Shaping a minibinder against a Pontibacter nuclease A inhibitor family protein

The target is a nuclease A inhibitor family protein from Pontibacter, or possibly one domain of it. The site is made largely of loops and mixes acidic side chains with hydrophobic ones.

Target sequence: MNRDQLQQELVQVSSGLLVPDTKAPLEFYYHEKPQDEEFSEQLVAKWAGKPGGKKVETMEVERFFNHIFYDNTYAEDETVSEEEGEHYKKLISKMNELLQDVKVYLINELGTEVYLLGRTEDGNYAGYKTIIVDINA

The starting binder, a 63-residue design with two helices: SLKPIADLSPASRRIVKALKALQADFLHLYREEKGKGNKGAAEQIEAIYLFLQFLVRRIKRAN

Computed backbone of the complex, before any changes:
Amino acid sequence: MNRDQLQQELVQVSSGLLVPDTKAPLEFYYHEKPQDEEFSEQLVAKWAGKPGGKKVETMEVERFFNHIFYDNTYAEDETVSEEEGEHYKKLISKMNELLQDVKVYLINELGTEVYLLGRTEDGNYAGYKTIIVDINA
Amino acid sequence: SLKPIADLSPASRRIVKALKALQADFLHLYREEKGKGNKGAAEQIEAIYLFLQFLVRRIKRAN
Repeated sequence: MNRDQLQQELVQVSSGLLVPDTKAPLEFYYHEKPQDEEFSEQLVAKWAGKPGGKKVETMEVERFFNHIFYDNTYAEDETVSEEEGEHYKKLISKMNELLQDVKVYLINELGTEVYLLGRTEDGNYAGYKTIIVDINA
Repeated sequence: SLKPIADLSPASRRIVKALKALQADFLHLYREEKGKGNKGAAEQIEAIYLFLQFLVRRIKRAN
């Protein structure tokens, strides 16, 4: 599946899904595989334009979505709907269907920049970019 | 460690939610001003954002 086909599939499944705290969408992200070095989470910081040595944290995609929606789902007066809960599960399922080794890469700046990425058939990286206020709060 | 929102009093939950909403607004403003090259404005917004972050984390502290 080429980049344009991946984009179409991934944008379709993410349509209307917003991060609860920032209200940011999940933006399609794609990056070609490294040519001169092996992949590591540190390359994601480089792809994001960060200086060398910038710390990158990782977590499982299910854990990430449970974490950010858990902070909002038990507040009855400000609810994450059951539809939103099912929506991110469909998104995770689609990512695992289309991509390999899907993980979340976190770069703490003023907010937390978030890259949800998996490896494509061609060995490239695709998924989403978004932002949250603070992964540690 | 920080408490989940469910462990906070009703008043504290309202305060944290209001502070987090304000943090999100300042984060968006910060990224906008920084993207324009407005370093002075971005620095001022950053200071406010970090103070809000401190308040949220302090309210959510386990003791």

On the target, Leu110, Gly111, Ile131 and Val133 form a nonpolar patch. The site also takes in the loop around Asp21, the stretch from Tyr70 to Glu76, and the tail ending at Ala137. The structures and binding effects described here all come from prediction, and none has been measured. Each round tries substitutions on the current lead, beginning with the starting binder.

Round 1 tries p.Lys17Glu + p.Lys20Arg + p.Leu27Tyr. The two lysines form salt bridges with target Glu78 and Asp71, respectively, and Leu27 rests on the nonpolar patch. With these in place, the binder is predicted to bind far worse. No reliable pose emerges, though a new negative charge near acidic residues and a bulky ring on the patch are both plausible causes.

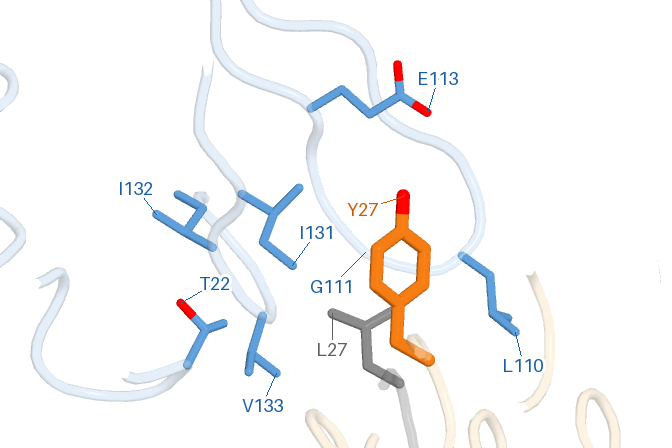
Binder p.Leu27Tyr near target Leu110, Gly111 and Ile131, with the old side chain gray, the new one orange and target residues blue. Throughout, dashed lines are the polar contacts of just the one model drawn; the discussion ignores those that don't recur across predictions.

Round 2 tries p.Lys17Asn + p.Tyr49Val + p.Arg57Tyr. Lys17 and Arg57 pair with target Glu78 and Asp134, while Tyr49, in helix 2, touches target Leu110 and hydrogen bonds to the Val133 backbone. The predicted association seems to deteriorate. The pose is uncertain, but the replacements cannot make those salt bridges, and valine lacks tyrosine's hydroxyl.

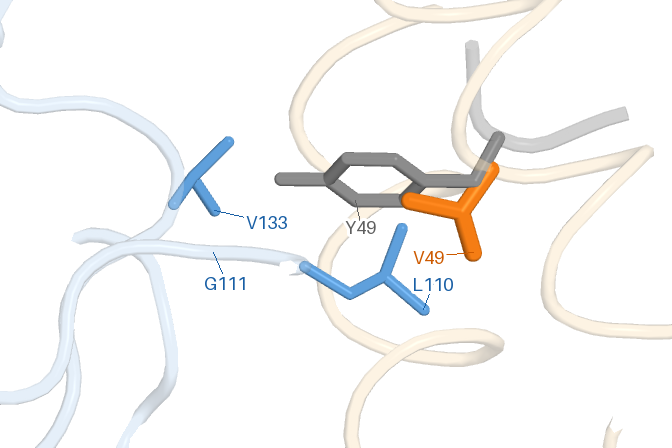
Binder p.Tyr49Val beside target Leu110, Gly111 and Val133.

Round 3 tries p.Ala21Ser, at a helix 1 position with no consistent target contact. It renders the binder neither more nor less potent in the prediction, and is not kept. Serine finds no steady partner either, which probably explains the tie, although binder Arg13 now leans on target Tyr74.

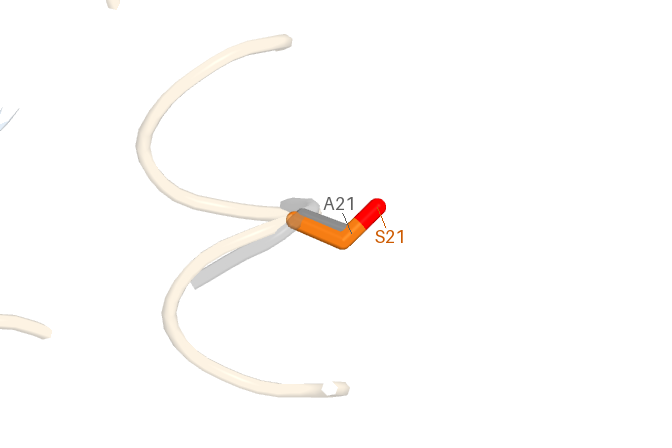
Binder p.Ala21Ser, with no target residue near enough to draw.

Round 4 tries p.Lys20Ile. This helix 1 lysine pairs with target Asp71 and hydrogen bonds to the Ala137 backbone. The new form is predicted to perform better than the current lead, and replaces it. Isoleucine only grazes target Asp21, Asn72 and Val133, so the contacts do not explain the gain. Perhaps lysine's polar bonds do not repay the cost of pulling its charge out of water.

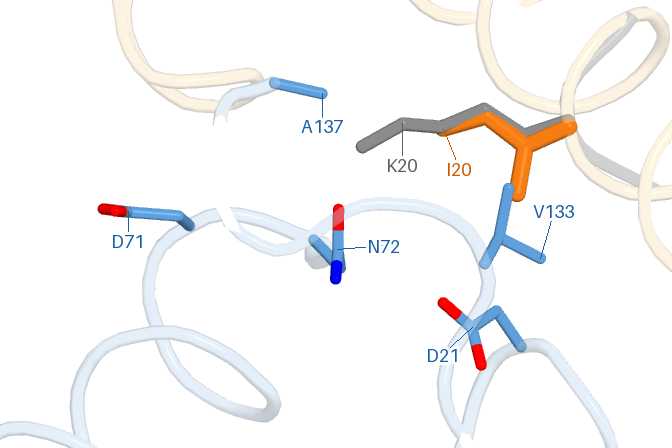
Binder p.Lys20Ile among target Asp21, Asp71, Asn72, Val133 and Ala137.

Round 5 tries p.Arg13His + p.Ile20Arg + p.Lys60Arg. Arg13 brushes target Tyr74 and Ala75, Ile20 makes its light contacts, and Lys60 hydrogen bonds to the backbone of target Ala137. The modeled complex suggests looser binding. His13 packs against target Tyr74 and bonds to its backbone, and Arg20 pairs with target Asp21. However, Arg60 loses the hydrogen bond, and binder Leu2 and Gln53 stop packing against the target's tail. Those losses may outweigh the gains.

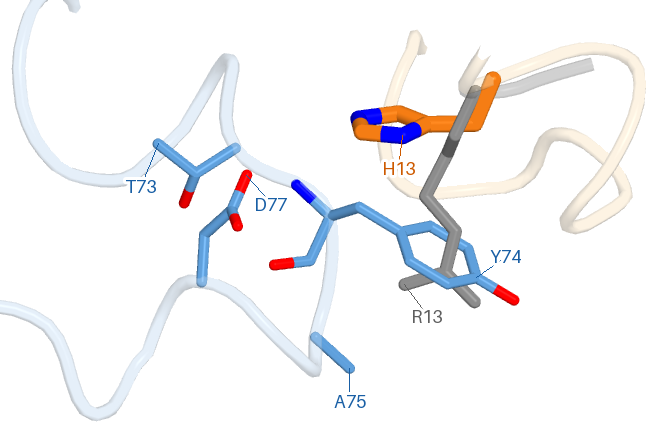
Binder p.Arg13His near target Thr73, Tyr74, Ala75 and Asp77.

Round 6 tries p.Leu2His + p.Leu27Ile + p.Tyr30Asn. Leu2, in the binder's opening loop, touches target Ala137, Leu27 covers the patch, and Tyr30 lies against target Leu110. This binder is expected to bind worse. His2 adds hydrogen bonds to the tail's backbone and Asn30 still reaches Leu110, but Ile27 trades target Ile131 for Val133. Binder Arg31 and Leu50 also lose their packing on the patch, suggesting a poorer fit there.

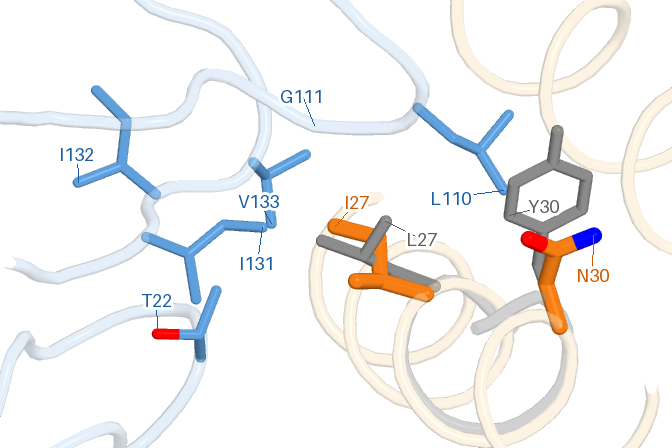
Binder p.Leu27Ile + p.Tyr30Asn against target Leu110, Gly111, Ile131 and Val133.

Round 7 tries p.Lys17Ile + p.Ala24Leu + p.Tyr49Met. In the current lead, Lys17 touches target Tyr74 and pairs with Asp77, Ala24 skims target Asp21, Thr22 and Val133, and Tyr49 holds target Leu110 and Val133. The computed association seems to deteriorate sharply, leaving no trustworthy pose. Leucine may be too large for position 24, and methionine cannot supply tyrosine's hydrogen bond.

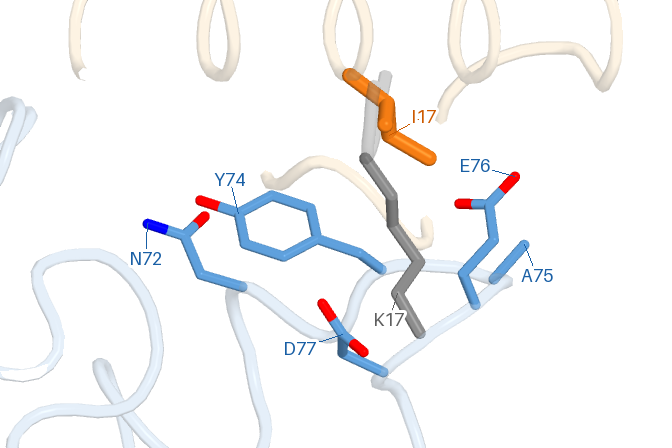
Binder p.Lys17Ile near target Asn72, Tyr74 and Asp77.

Round 8 tries p.Lys60Arg alone, replacing the helix 2 lysine that packs against target Ala137 and bonds to its backbone. It renders the binder less potent in the model. Arg60 bonds to target Asn72 instead, and binder Gln53 loses its packing on target Asp134. A weaker hold on the tail likely hurts this lead, and may have contributed in round 5.

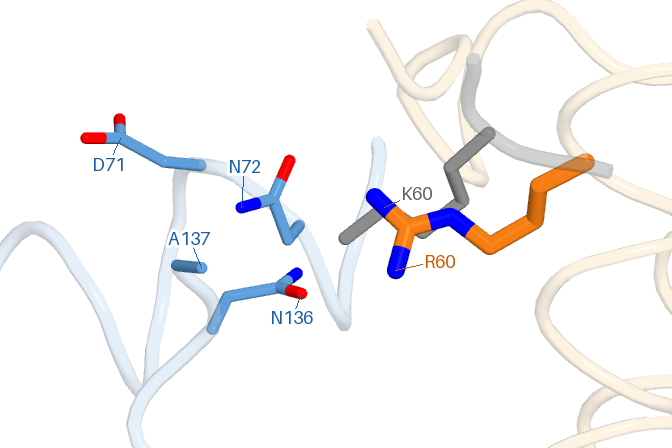
Binder p.Lys60Arg near target Asp71, Asn72, Asn136 and Ala137.

Round 9 tries p.Leu2Arg + p.His28Asn + p.Tyr30Thr. Leu2 and Tyr30 touch target Ala137 and Leu110, and His28 hydrogen bonds to the backbone of target Thr22. This form is predicted to perform worse than the current lead. Arg2 bonds to target Ile135 and Asn136, and Thr30 keeps Leu110, but Asn28 scarcely reaches Thr22. Binder Arg31 loses its salt bridge to target Glu113, and helix 2 packs less against the patch, losses the new bonds apparently cannot offset.

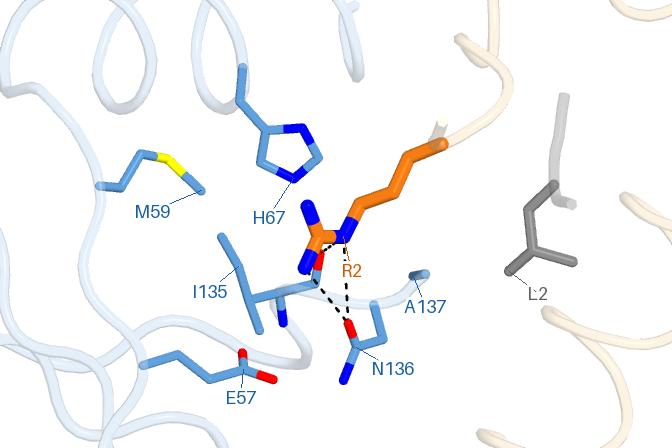
Binder p.Leu2Arg near target Ile135, Asn136 and Ala137, with the old binder laid onto the new pose.

Round 10 tries p.Arg13Met + p.Lys17Ile + p.Ala24Tyr. Arg13 and Lys17 lie by target Tyr74, Lys17 also pairs with target Asp77, and Ala24 makes only glancing contacts. The modeled complex suggests that binding loosens. Met13 settles against Tyr74, and Tyr24 against target Thr22 and Val133, but Ile17 gives up the salt bridge. Binder Arg31 and Tyr49 lose packing on target Ile131 and Val133, possibly because the large ring at position 24 shifts the helices.

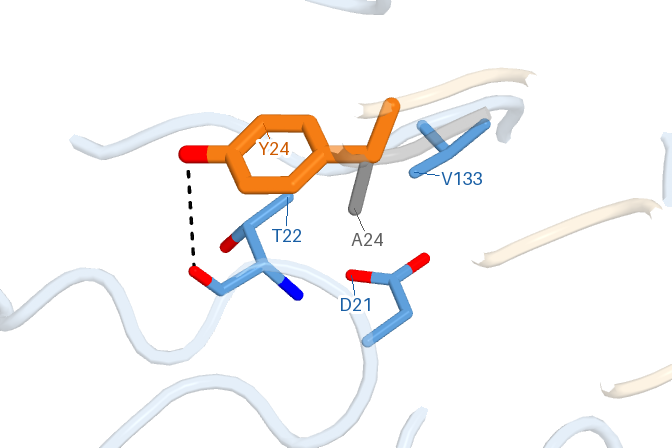
Binder p.Ala24Tyr beside target Asp21, Thr22 and Val133.

Round 11 tries p.Ile20Arg + p.Ala21Ser + p.Ala24Gly. Ile20 and Ala24 both lightly touch target Asp21 and Val133, while Ala21 has no steady partner. With these in place, the binder is predicted to bind better and becomes the current lead. Arg20 packs against Asp21 and Val133 and forms salt bridges with target Asp21 and Asp134, the latter no longer paired with binder Arg57. Ser21 hydrogen bonds to target Lys23. Since Arg20 and Ser21 each appeared earlier without a gain, glycine may give them room to engage, though no variant isolates its role.

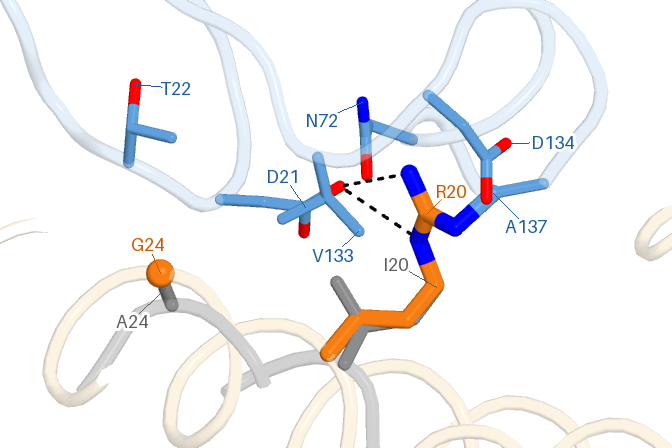
Binder p.Ile20Arg + p.Ala24Gly among target Asp21, Thr22, Val133 and Asp134.

Round 12 tries p.Ser21Val + p.His28Phe + p.Gln53Asn. Ser21 bonds to target Lys23, His28 bonds to the backbone of target Thr22, and Gln53 brushes target Asp134. The predicted association seems to deteriorate greatly. Val21 and Phe28 still touch the loop, but their side chains cannot hydrogen bond to it. Asn53 bonds to Asp134, while binder Arg20 loses its salt bridge there. The loop probably needs polar partners.

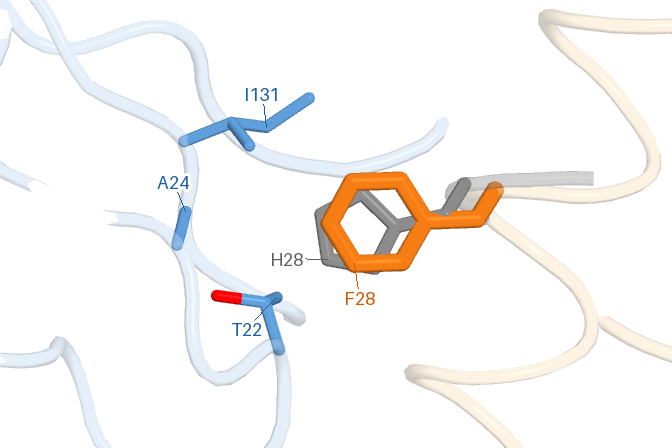
Binder p.His28Phe near target Thr22, Ala24 and Ile131.

Round 13 tries p.Arg20Lys + p.Glu46Asp + p.Lys60Glu. Arg20 links target Asp21 and Asp134, Glu46 touches target Leu110, and Lys60 now only skims the tail. The set renders the binder far less potent in the prediction. Asp46 keeps its contact, but Lys20 makes neither salt bridge, likely because it lacks arginine's broad, branched tip. Glu60 also brings a negative charge near the acidic tail.

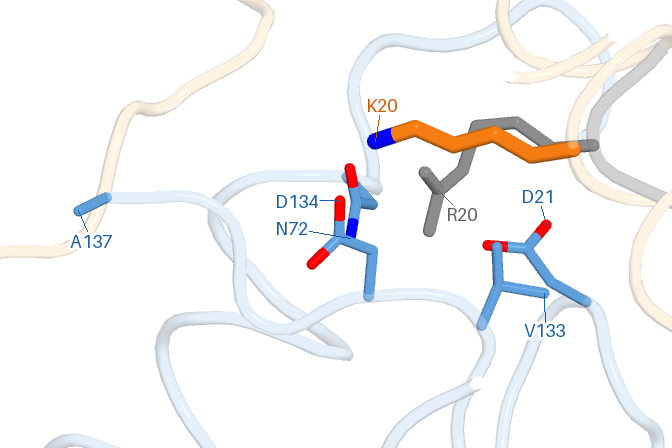
Binder p.Arg20Lys near target Asp21, Val133 and Asp134.

Round 14 tries p.Ile5His, at a loop position that rests against target Asp71. The computed performance is on a par with the current lead, which stays. His5 merely brushes target Tyr74, suggesting that isoleucine's contact contributes little.

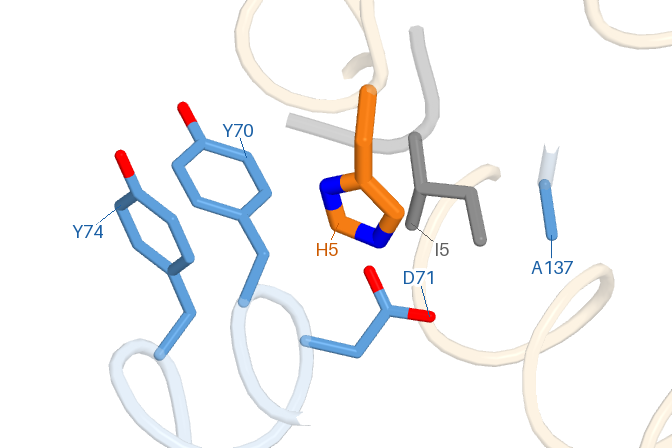
Binder p.Ile5His near target Tyr70, Asp71 and Tyr74.

Round 15 tries p.Leu27Val + p.Tyr30Leu + p.Tyr49His. All three original residues touch target Leu110, and Tyr49 also bonds to the backbone of target Val133. The modeled complex suggests weaker binding. Leu30 and His49 stay on Leu110, but Val27 no longer reaches it, and the backbone bond disappears. Shorter side chains seem to cover the patch less well.

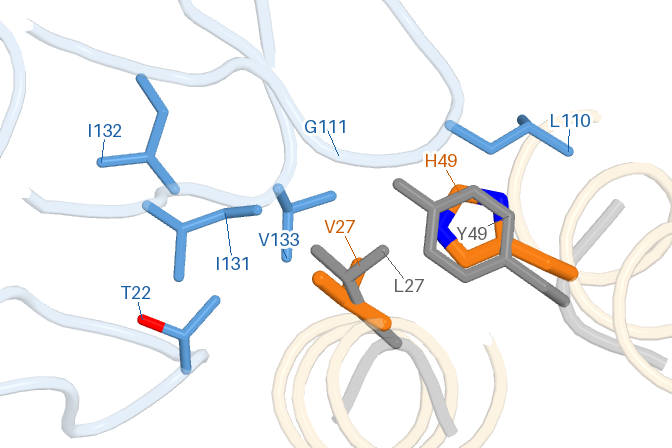
Binder p.Leu27Val + p.Tyr49His against target Leu110, Gly111, Ile131 and Val133.

Round 16 tries p.Arg20Lys + p.Gln23Lys + p.Tyr49Leu. Each original residue contacts target Val133, and Arg20 also holds the two aspartates. This binder is expected to bind far worse. It cannot be placed with confidence, but changing so many partners of Val133 together plausibly dismantles that part of the interface.

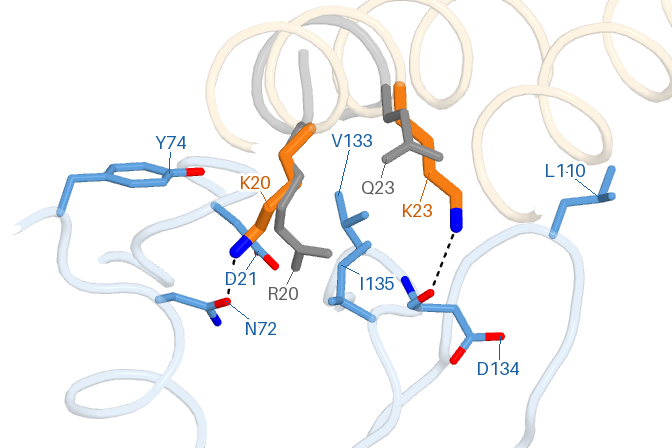
Binder p.Arg20Lys + p.Gln23Lys near target Asp21, Val133 and Asp134.

Round 17 tries p.Arg13His + p.Arg58Glu + p.Lys60Arg. Arg13 lies against target Tyr74, Arg58 has no steady target contact, and Lys60 grazes target Asn136 and Ala137. The predicted association seems to improve, and all three are kept. His13 packs against Tyr74 and bonds to the backbone of target Asp71, and binder Pro10 joins it on Tyr74. Glu58 finds no partner, and Arg60 remains peripheral. His13 is the likeliest contributor, though it is never tested alone. Unlike in rounds 5 and 8, position 60 has no hydrogen bond left to lose, which may make arginine tolerable.

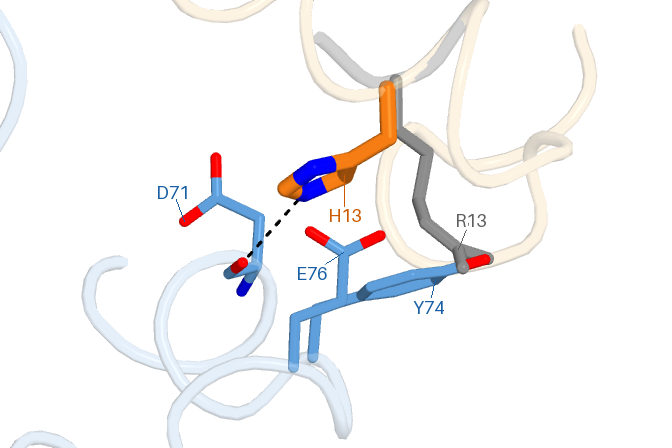
Binder p.Arg13His beside target Asp71, Tyr74 and Glu76.

The best design overall comes from round 17 and carries p.Arg13His + p.Lys20Arg + p.Ala21Ser + p.Ala24Gly + p.Arg58Glu + p.Lys60Arg. It is predicted to bind far better than the starting binder, and its interface is modeled with confidence.

Final sequence: SLKPIADLSPASHRIVKALRSLQGDFLHLYREEKGKGNKGAAEQIEAIYLFLQFLVREIRRAN

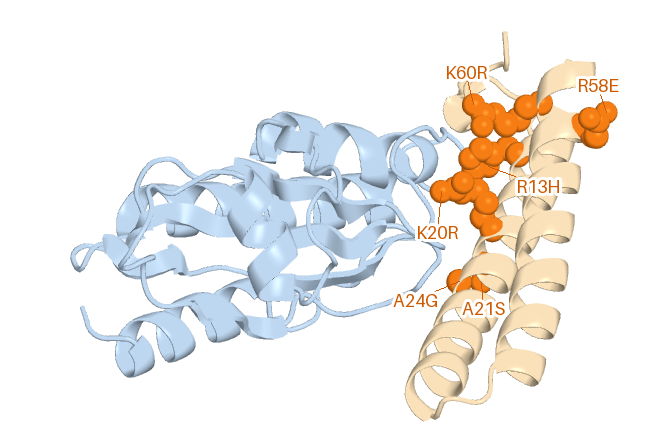
The whole final complex, with the target pale blue, the binder pale orange and side chains that differ from the start as orange spheres.

The predictions favor a binder that covers the target's nonpolar patch closely. Binder Leu27 sits at the center, supported by Gln23, Tyr30, Glu46 and Leu50. Tyr49 adds a hydrogen bond to the backbone of target Val133, and Arg31 a salt bridge to target Glu113. Every variant that replaces Leu27 or Tyr49 fares worse, although always alongside other substitutions.

Around the patch, they favor well-placed polar groups on helix 1: arginine at 20 to span target Asp21 and Asp134, serine at 21 for target Lys23, and histidines at 13 and 28 to reach the target's backbone, together with a tiny residue at 24. Lys17, which ends up paired with target Asp21, also looks worth keeping. They argue against lysine at 20, bulk at 24, nonpolar replacements at 21 and 28, and shorter side chains over the patch. Most of this evidence comes from combined substitutions, and the same residue can fare differently in different leads, so positions 20, 21 and 24 are best designed together.